Side-chain swaps in a nanobody modelled against L-threonylcarbamoyladenylate synthase

Target, from unclassified Diapherotrites: MNVGIKTAVFVLKKNGVIVYPTETSYGIGCKISDIKSIKRIREIKQDRKKPFVILVSSKEMAQKFAEINPEAEKLLEEFKGNLTLIVPKKTRGTELIPKEVSEKTIALRISSNEIANSIVETIGEPIISTSANLSGKKPIYSFKEAVKILGKKVDFIFDAKTLAENEPSTIYDVQEKKIVRKGKTTLKEIETFRKSFIKKMAKK

Starting nanobody: QVQLQESGGGLVQPGGSLRLSCAASGTDLSEFPKGWYRQAPGKERELVASILPTGRILYAESVEGRFTISRDNVKNTLYLQMNSLKPEDTAMYYCRDQFTGSWGQGTQVTVSS

This is the structural model for those sequences.
């Protein structure tokens, strides 16, 4: 395992805040179980209103922490990295998402970035994902810029050099069947996939 | 160009002490995470102690209470004071910051009766 991934995991286990690469830009994160760090990230971002997205490593992890129906499960897998789903939180069990993240629904994505996915898989719980930029600024795509802006505010910054500049993920509300944030995956693509899925399930 | 040179290793008896030094050039020790890593024979490198940009100090559980990381900004030097050394602490020790792309030679610590 990469020493950078080991260091990120070590810092997260010690209830720290990391900056790490994602498929779109550098993100800031902590374990969802780390309430103090969640509040710390909101202070760093200076934005108390935006909902957090959580990264999961797999559909299995998503199912442990949220209410994922078969259609949502397939959407997450088909469009991973490019599609964030808003789904209901679980109301029972031991893997509950704290209210500090969200109240009734949660926005989650399976990361397509190998480094981010490895960190989440190794930690064994979802991590918070929000863009590393300060509120109202451009996304951060370079390690050097991340260090300049956040180097004294976070506990570790993963050196993934300079990332390709990609569009953010589309945020789609599964229950309301609408796009909340436009991204690379279009509503037409989502609806086309859903129609194909419904036909497939009807023939079973 | 960032350069970090480790020194201060050696052979010591169990219960003994060593102080490792990391002389830095091309970097300000106060600006980025700095840490000590170690690699024991047959094992992967692991973080032992780190001073974070926030001033927070982290230790691996195996060394907490026995090791102390510190820095001297005048000498631009990072230290690892290792007390109550155990045979399990035998390893090659490295200092590193986030800009260092490759590992240096390190400094060997051997704890043997």
């Amino acid at each position: 395992m990469n020493v950078g991934i080991k260091t990120a995991v070590f810092v997260l286990k010690k209830n720290g805040v990391i900056v790490y690469p994602t498929e779109t830009s550098y993100g800031i994160g902590c374990k969802i179980s780390d309430i103090k760090s969640i509040k710390r990230i909101r202070e760093i971002k200076q934005d108390r209103k935006k909902p957090f997205v959580i990264l999961v490593s797999s559909k299995e992890m998503a199912q442990k922490f949220a209410e994922i129906n078969p259609e949502a499960e397939k959407l997450l897998e088909e469009f991973k990295g490019n599609l964030t789903l808003i789904v209901p939180k679980k109301t029972r069990g031991t893997e509950l998402i704290p209210k500090e993240v969200s109240e009734k629904t949660i926005a989650l994505r399976i990361s397509s970035n190998e480094i981010a996915n490895s960190i989440v898989e190794t930690i064994g719980e979802p991590i918070i994902s929000t863009s590393a930029n300060l509120s109202g600024k451009k996304p951060i795509y370079s390690f050097k810029e991340a260090v300049k802006i956040l180097g004294k505010k976070v506990d570790f910054i993963f050196d993934a050099k300079t990332l390709a500049e990609n569009e953010p993920s589309t945020i789609y509300d599964v229950q309301e069947k609408k796009i909340v944030r436009k991204g690379k995956t279009t509503l037409k693509e989502i609806e086309t996939f859903r129609k194909s899925f419904i036909k497939k399930m009807a023939k079973k | 160009q960032v350069q970090l040179q480790e020194s201060g290793g050696g052979l010591v008896q169990p219960g003994g002490s060593l102080r490792l030094s990391c002389a830095a050039s091309g970097t300000d020790l106060s600006e980025f995470p700095k840490g000590w890593y170690r690699q024991a024979p047959g094992k992967e490198r692991e973080l032992v102690a780190s001073i974070l940009p926030t001033g927070r100090i982290l230790y691996a559980e195996s060394v907490e209470g026995r090791f102390t990381i510190s820095r001297d900004n005048v000498k631009n030097t990072l230290y690892l004071q290792m007390n109550s050394l155990k045979p399990e602490d035998t390893a090659m020790y490295y200092c590193r910051d986030q800009f260092t792309g490759s590992w240096g030679q390190g400094t060997q610590v051997t704890v043997s009766s």

The target site combined helical residues, including Val3, Thr7, Phe10, Lys14, Phe143 and Val147, with a loop running from Gly151 to Lys161. The nanobody's framework met the N-terminal helix, CDR2 reached from that helix to the loop, and CDR1 and CDR3 lay near target Val147. Both chains are numbered sequentially, without an antibody scheme.

All structures were computed, and each outcome reflects how a prediction rated the interface, not a measurement. Each variant was built from and compared with the parent, the best design up to that point. Swapped residues always belong to the binder, and their contact partners to the target.

Variant 1 combined Leu58 to Trp in CDR2 with Gln98 to Leu and Phe99 to Tyr in CDR3. Leu58 had rested against Phe10 and Lys14, Gln98 against Phe156 and Ile157, and Phe99 against Phe143 and Val147. The modelled interface deteriorated, and no reliable pose emerged. Leucine could not have kept Gln98's hydrogen bond to the Ile157 backbone, one possible cost.

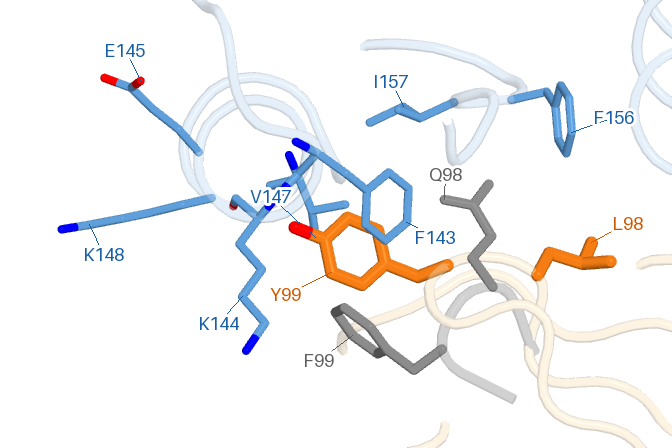
Phe99 to Tyr and Gln98 to Leu, overlaid on the parent's pose near target Phe143, Val147 and Ile157, with old side chains gray, new ones orange and target residues blue. Each close-up shows one of several predicted models, with close polar atoms joined by dashes; the text counts only contacts that most of the models share.

Variant 2 changed Leu52 to Arg, Leu58 to Asp and Gln98 to Val. Leu52 had lain against Asp155, Leu58 against Phe10 and Lys14, and Gln98 against Phe156 and Ile157. This set also made the modelled interface deteriorate, leaving the placement uncertain. Aspartate would plausibly be a poor neighbor for the nonpolar Phe10 ring.

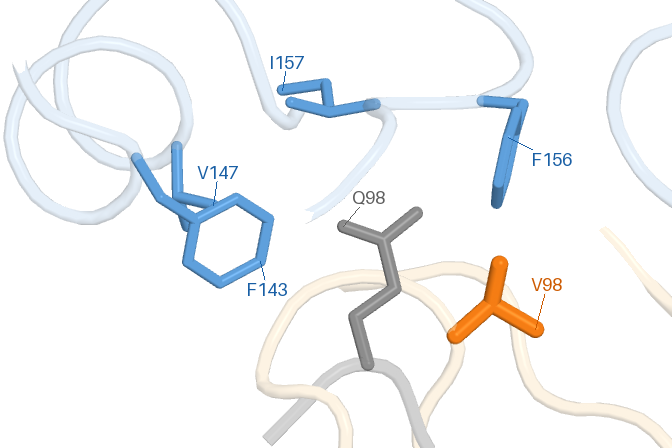
Gln98 to Val near target Phe156 and Ile157.

Variant 3 carried Pro33 to Phe in CDR1, Pro53 to Gly and Gln98 to Thr. Pro33 had only grazed Asp155, Pro53 had met Gly151 and Lys152, and Gln98 had bonded to the Ile157 backbone. The modelled interface improved, and this became the parent. Phe33 reached Thr7 and Phe156, Gly53 and Thr98 made only light contact, and binder Thr54 gained a hydrogen bond to Asp155. The added aromatic packing may have helped, although no swap was tested alone.

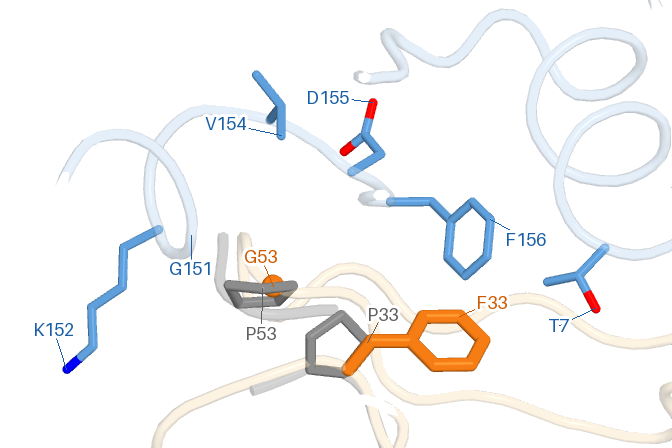
Pro53 to Gly and Pro33 to Phe near target Thr7, Gly151, Lys152 and Phe156.

Variant 4 introduced Phe33 to Ile, Arg56 to Tyr and Phe99 to Tyr. Phe33 had touched Thr7 and Phe156, Arg56 had hydrogen-bonded to the Lys14 backbone, and Phe99 had touched Val147. A large deterioration of the modelled interface followed, with no dependable pose. Isoleucine may have been too short to replace the ring.

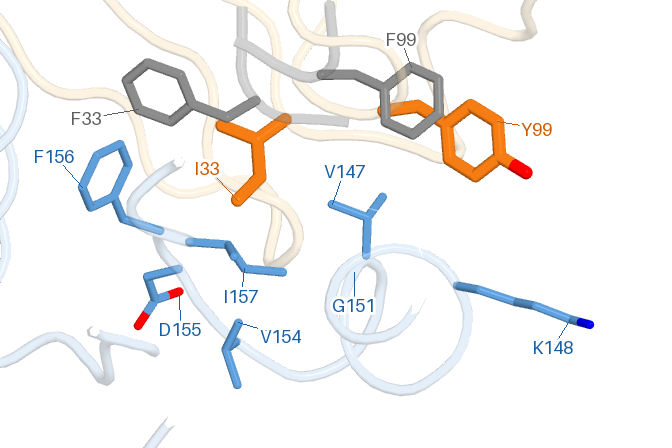
Phe33 to Ile and Phe99 to Tyr near target Val147 and Phe156.

Variant 5 paired Phe33 to Leu and Arg56 to Phe, at those same contacts, with Thr54 to Asn, where threonine had met Val154 and bonded to Asp155. The modelled interface deteriorated sharply and the pose became uncertain. Like variant 4, it removed both the ring at 33 and the arginine at 56, so their roles could not be separated.

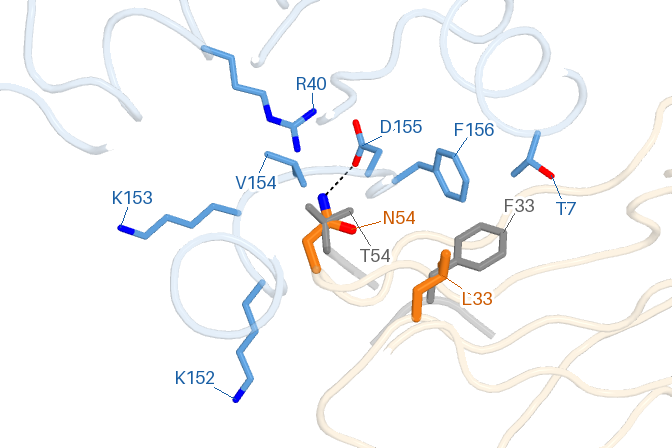
Thr54 to Asn and Phe33 to Leu near target Thr7, Val154, Asp155 and Phe156.

Variant 6 made the single swap Thr54 to Trp, at the contact with Val154 and Asp155. The modelled interface deteriorated. Tryptophan kept a hydrogen bond to Asp155 and reached Arg40 but left Val154, while binder Phe32 lost Ile157. The bulky ring may have fitted poorly in these surroundings.

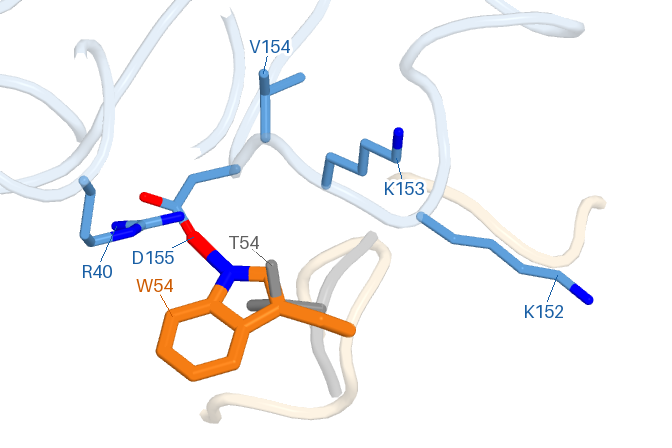
Thr54 to Trp near target Arg40, Val154 and Asp155.

Variant 7 comprised Leu58 to His, Arg96 to Ser and Phe99 to Gln. Leu58 had covered Phe10 and Lys14, Arg96 had brushed Val3, and Phe99 had met Val147. Here the modelled interface deteriorated greatly. His58 kept the same partners, Ser96 had no lasting contact, and Gln99 lay against Phe143. Binder Arg56 traded its Lys14 backbone bond for a salt bridge with Asp155, close to the like-charged Arg40. Polar side chains may have suited the greasy surfaces less well.

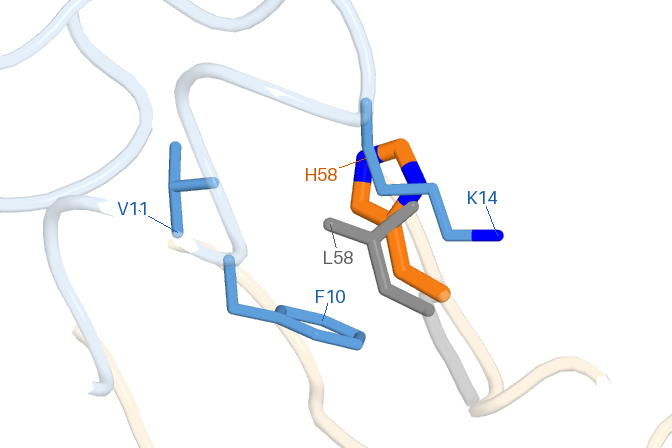
Leu58 to His beside target Phe10, Val11 and Lys14.

Variant 8 contained Glu31 to Tyr, Phe33 to Leu and Thr54 to Ile. Glu31 had skimmed Lys152, Phe33 had met Thr7 and Phe156, and Thr54 had bonded to Asp155. The modelled interface deteriorated markedly, and no pose could be trusted. Removing an acid near lysine, an aromatic ring and a hydrogen-bond donor offered several possible causes.

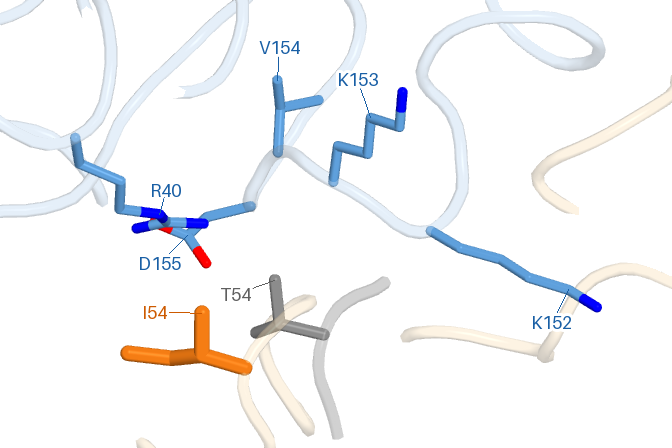
Thr54 to Ile near target Val154 and Asp155.

Variant 9 joined Arg56 to Asn, Leu58 to Phe and Thr98 to Asp. Arg56 and Leu58 had both engaged Lys14, and Thr98 had lightly touched Phe143, Phe156 and Asp159. The result was a steep deterioration in the modelled interface, without a settled pose. Asp98 might have been repelled by Asp159.

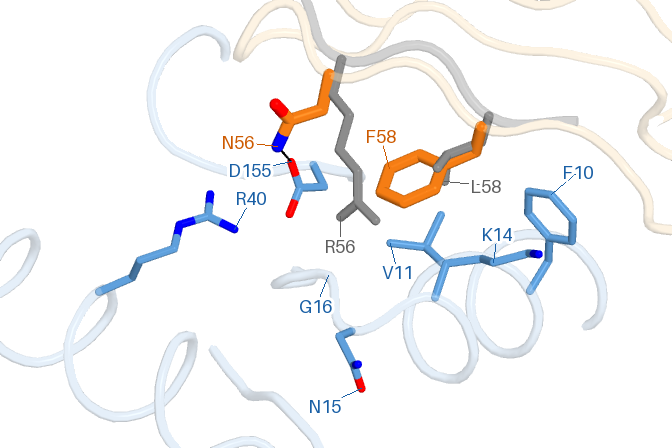
Leu58 to Phe and Arg56 to Asn near target Phe10, Lys14 and Asn15.

Variant 10 brought Ser50 to Thr, Gly53 to Glu and Thr98 to Val. The old residues had made only glancing contacts, with Phe10, the Gly151 to Asp155 stretch, and Phe143, Phe156 and Asp159, respectively. The modelled interface deteriorated substantially, and the nanobody could not be placed reliably. Glutamate may have crowded the target loop or repelled Asp155.

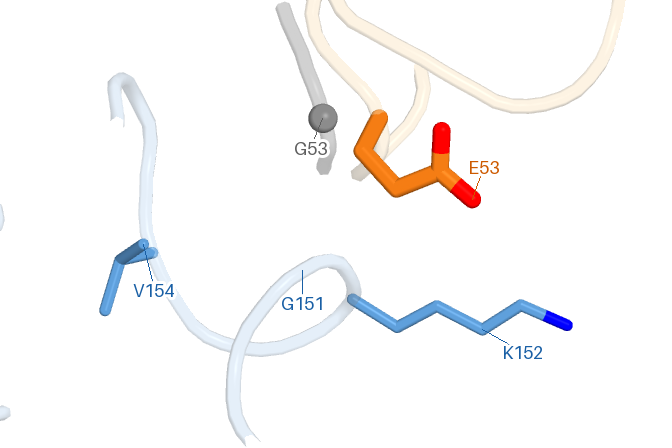
Gly53 to Glu near target Gly151, Lys152 and Val154.

Variant 11 changed only Gly101 to Arg, at a CDR3 position without a persistent target contact. The modelled interface improved greatly, making this the new parent. Arg101 formed a salt bridge with Asp159, which apparently outweighed the nearby positive charge of Lys161. Elsewhere, binder Glu31 paired with Lys152 and Thr98 settled against Phe143.

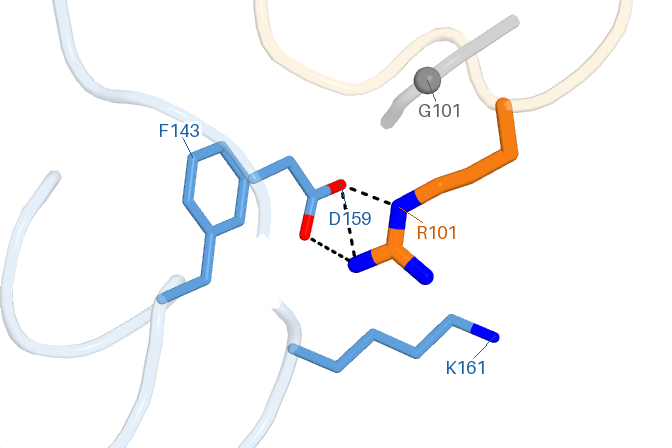
Gly101 to Arg near target Phe143, Asp159 and Lys161.

Variant 12 combined Phe32 to Tyr, Arg56 to His and Phe99 to Pro. Phe32 had lain against Val147, Gly151 and Lys152, Arg56 had bonded to the Lys14 backbone, and Phe99 had met Phe143 and Val147. The modelled interface deteriorated. Tyr32 gained a hydrogen bond to the Ile157 backbone, but His56 lost steady contact, Pro99 faced Val3, Gly4 and Phe156, and binder Thr98 left Phe143 and Val147. These losses probably outweighed the new bond.

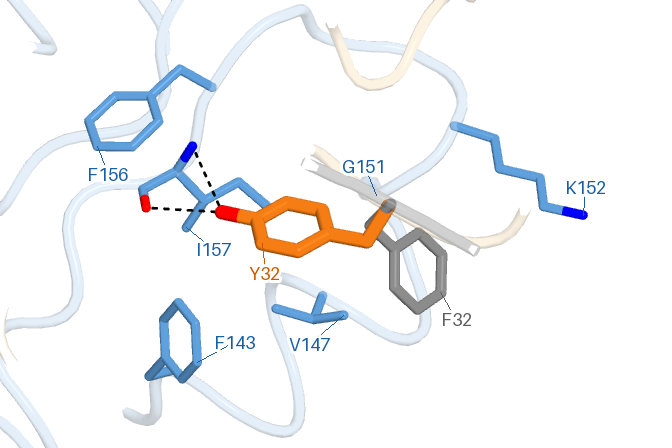
Phe32 to Tyr near target Phe143, Val147, Gly151 and Ile157.

Variant 13 repeated Thr54 to Trp in the Arg101 parent, where threonine still met Val154 and Asp155. Once more the modelled interface deteriorated. Tryptophan again gained Arg40 at the expense of Val154, and binder Gly53 lost a backbone hydrogen bond with Asp155, suggesting a shift in CDR2.

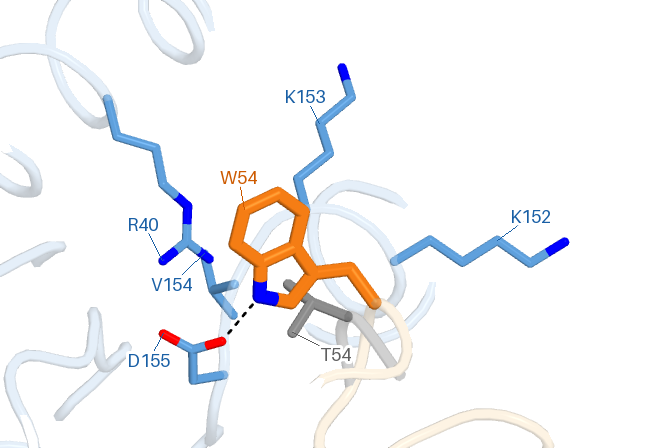
Thr54 to Trp near target Arg40, Lys153, Val154 and Asp155.

Variant 14 carried Leu52 to Phe, Leu58 to His and Arg101 to Tyr. The leucines had touched Asp155 and the Phe10 and Lys14 pair, respectively, and Arg101 had paired with Asp159. The modelled interface deteriorated severely, with no credible pose. Losing the salt bridge likely contributed, given variant 11.

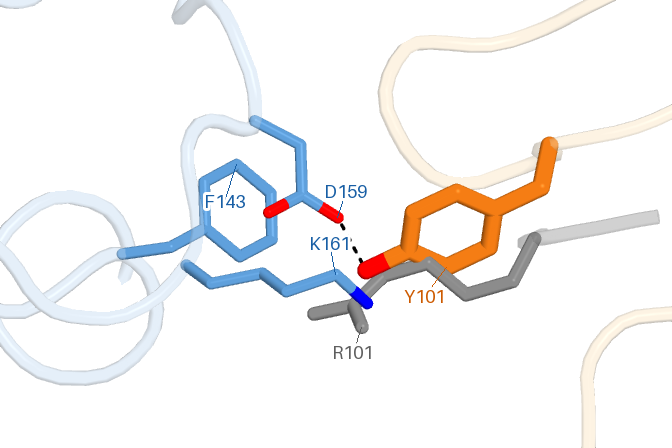
Arg101 to Tyr near target Asp159 and Lys161.

Variant 15 introduced Phe33 to Tyr, Leu58 to Tyr and Tyr59 to Gly. Phe33 had met Thr7 and Phe156, while Leu58 and, more faintly, Tyr59 had touched Phe10 and Lys14. A pronounced deterioration left the modelled interface without a reliable pose. The added hydroxyls may have lacked partners, or glycine may have loosened the strand.

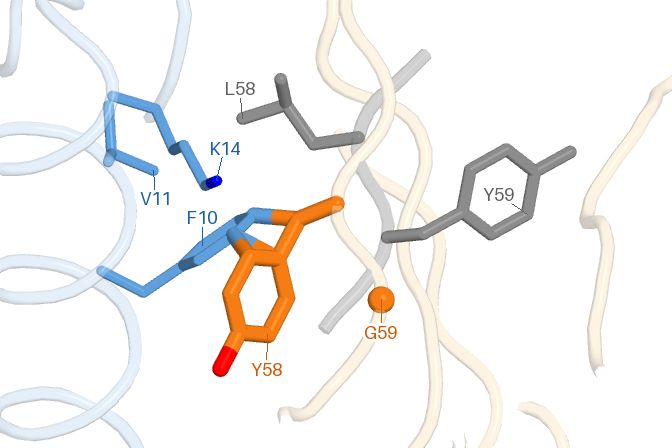
Leu58 to Tyr and Tyr59 to Gly beside target Phe10, Val11 and Lys14.

Variant 16 comprised Phe32 to Pro, Arg56 to Val and Arg96 to Asn. Phe32 had covered Val147, Gly151 and Lys152, Arg56 had bonded to the Lys14 backbone, and Arg96 had grazed Val3. The modelled interface deteriorated heavily and its pose was unresolved. Proline probably covered less surface, and a valine side chain cannot hydrogen-bond.

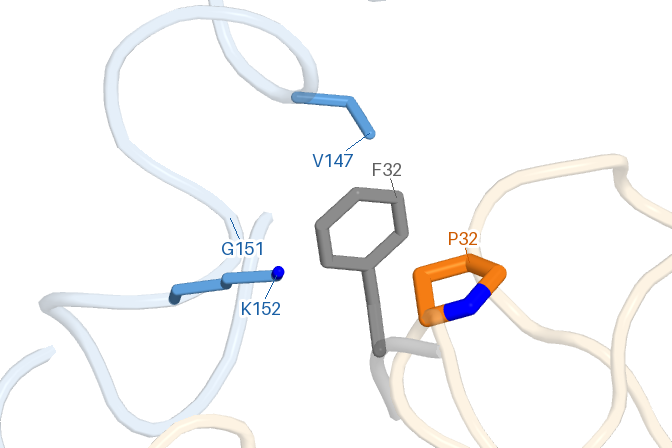
Phe32 to Pro near target Val147, Gly151 and Lys152.

Variant 17 combined Leu52 to Ala, Thr54 to Trp and Phe99 to Leu. Leu52 had touched Asp155, Thr54 had met Val154 and Asp155, and Phe99 had met Phe143 and Val147. The modelled interface improved, and all these swaps were kept. Ala52 still touched Asp155, and Leu99 only brushed Val147. Trp54 now reached Arg40 while retaining Val154 and the Asp155 hydrogen bond, and binder Leu58 gained Val11. Since tryptophan alone had twice been unfavorable, the smaller Ala52 may have made room for it, though Leu99 could also have contributed.

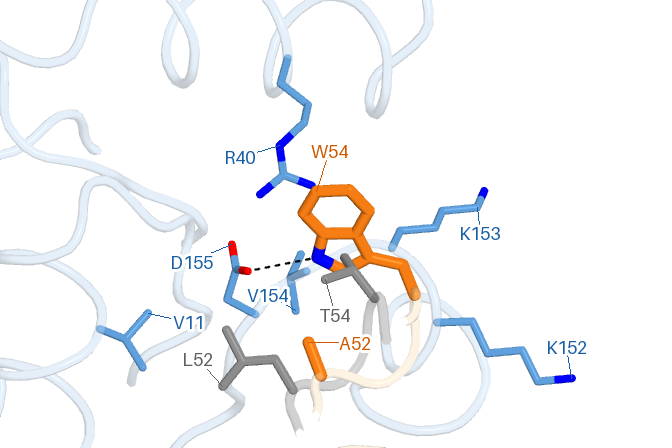
Thr54 to Trp and Leu52 to Ala near target Arg40, Val154 and Asp155.

Variant 17 was the best design overall, with a confidently predicted interface greatly improved over the start. It carried Phe33, Ala52, Gly53, Trp54, Thr98, Leu99 and Arg101.

Final nanobody: QVQLQESGGGLVQPGGSLRLSCAASGTDLSEFFKGWYRQAPGKERELVASIAGWGRILYAESVEGRFTISRDNVKNTLYLQMNSLKPEDTAMYYCRDTLTRSWGQGTQVTVSS

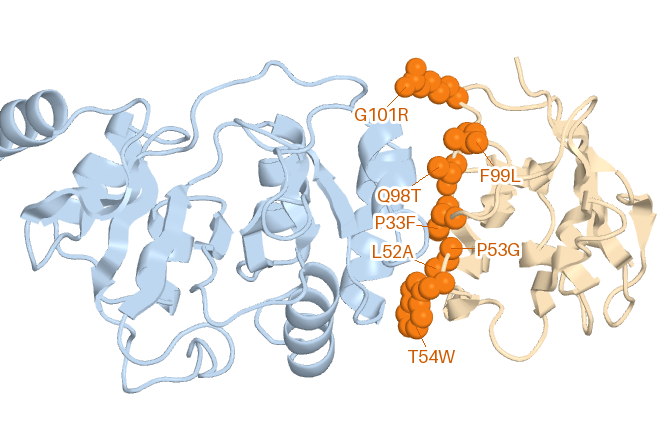
The final complex, with the target pale blue, the binder pale orange and side chains differing from the start as orange spheres.

For this target, the predictions favored a nonpolar core bordered by matched charges. The clearest preference was arginine at binder position 101, facing target Asp159. Binder Glu31 and Glu44 likewise paired with target Lys152 and Lys6, and Arg56 bonded to the target's Lys14 and Asn15 backbone and to Asp155. In the core, binder Phe32 covered target Val147, Phe33 met Thr7 and Phe156, and Leu58 lay on Phe10, Val11 and Lys14, supported by framework Tyr37, Leu47 and Trp103 along the same helix. Against the target's Asp155 loop, the favored arrangement was small residues at binder positions 52 and 53 beside a hydrogen-bond donor at 54.

The predictions disfavored Trp54 without its accompanying swaps, and every variant that replaced Phe32, Phe33, Arg56 or Leu58 or added an acid at 53, 58 or 98. Those last warnings are tentative, because each such swap came with others.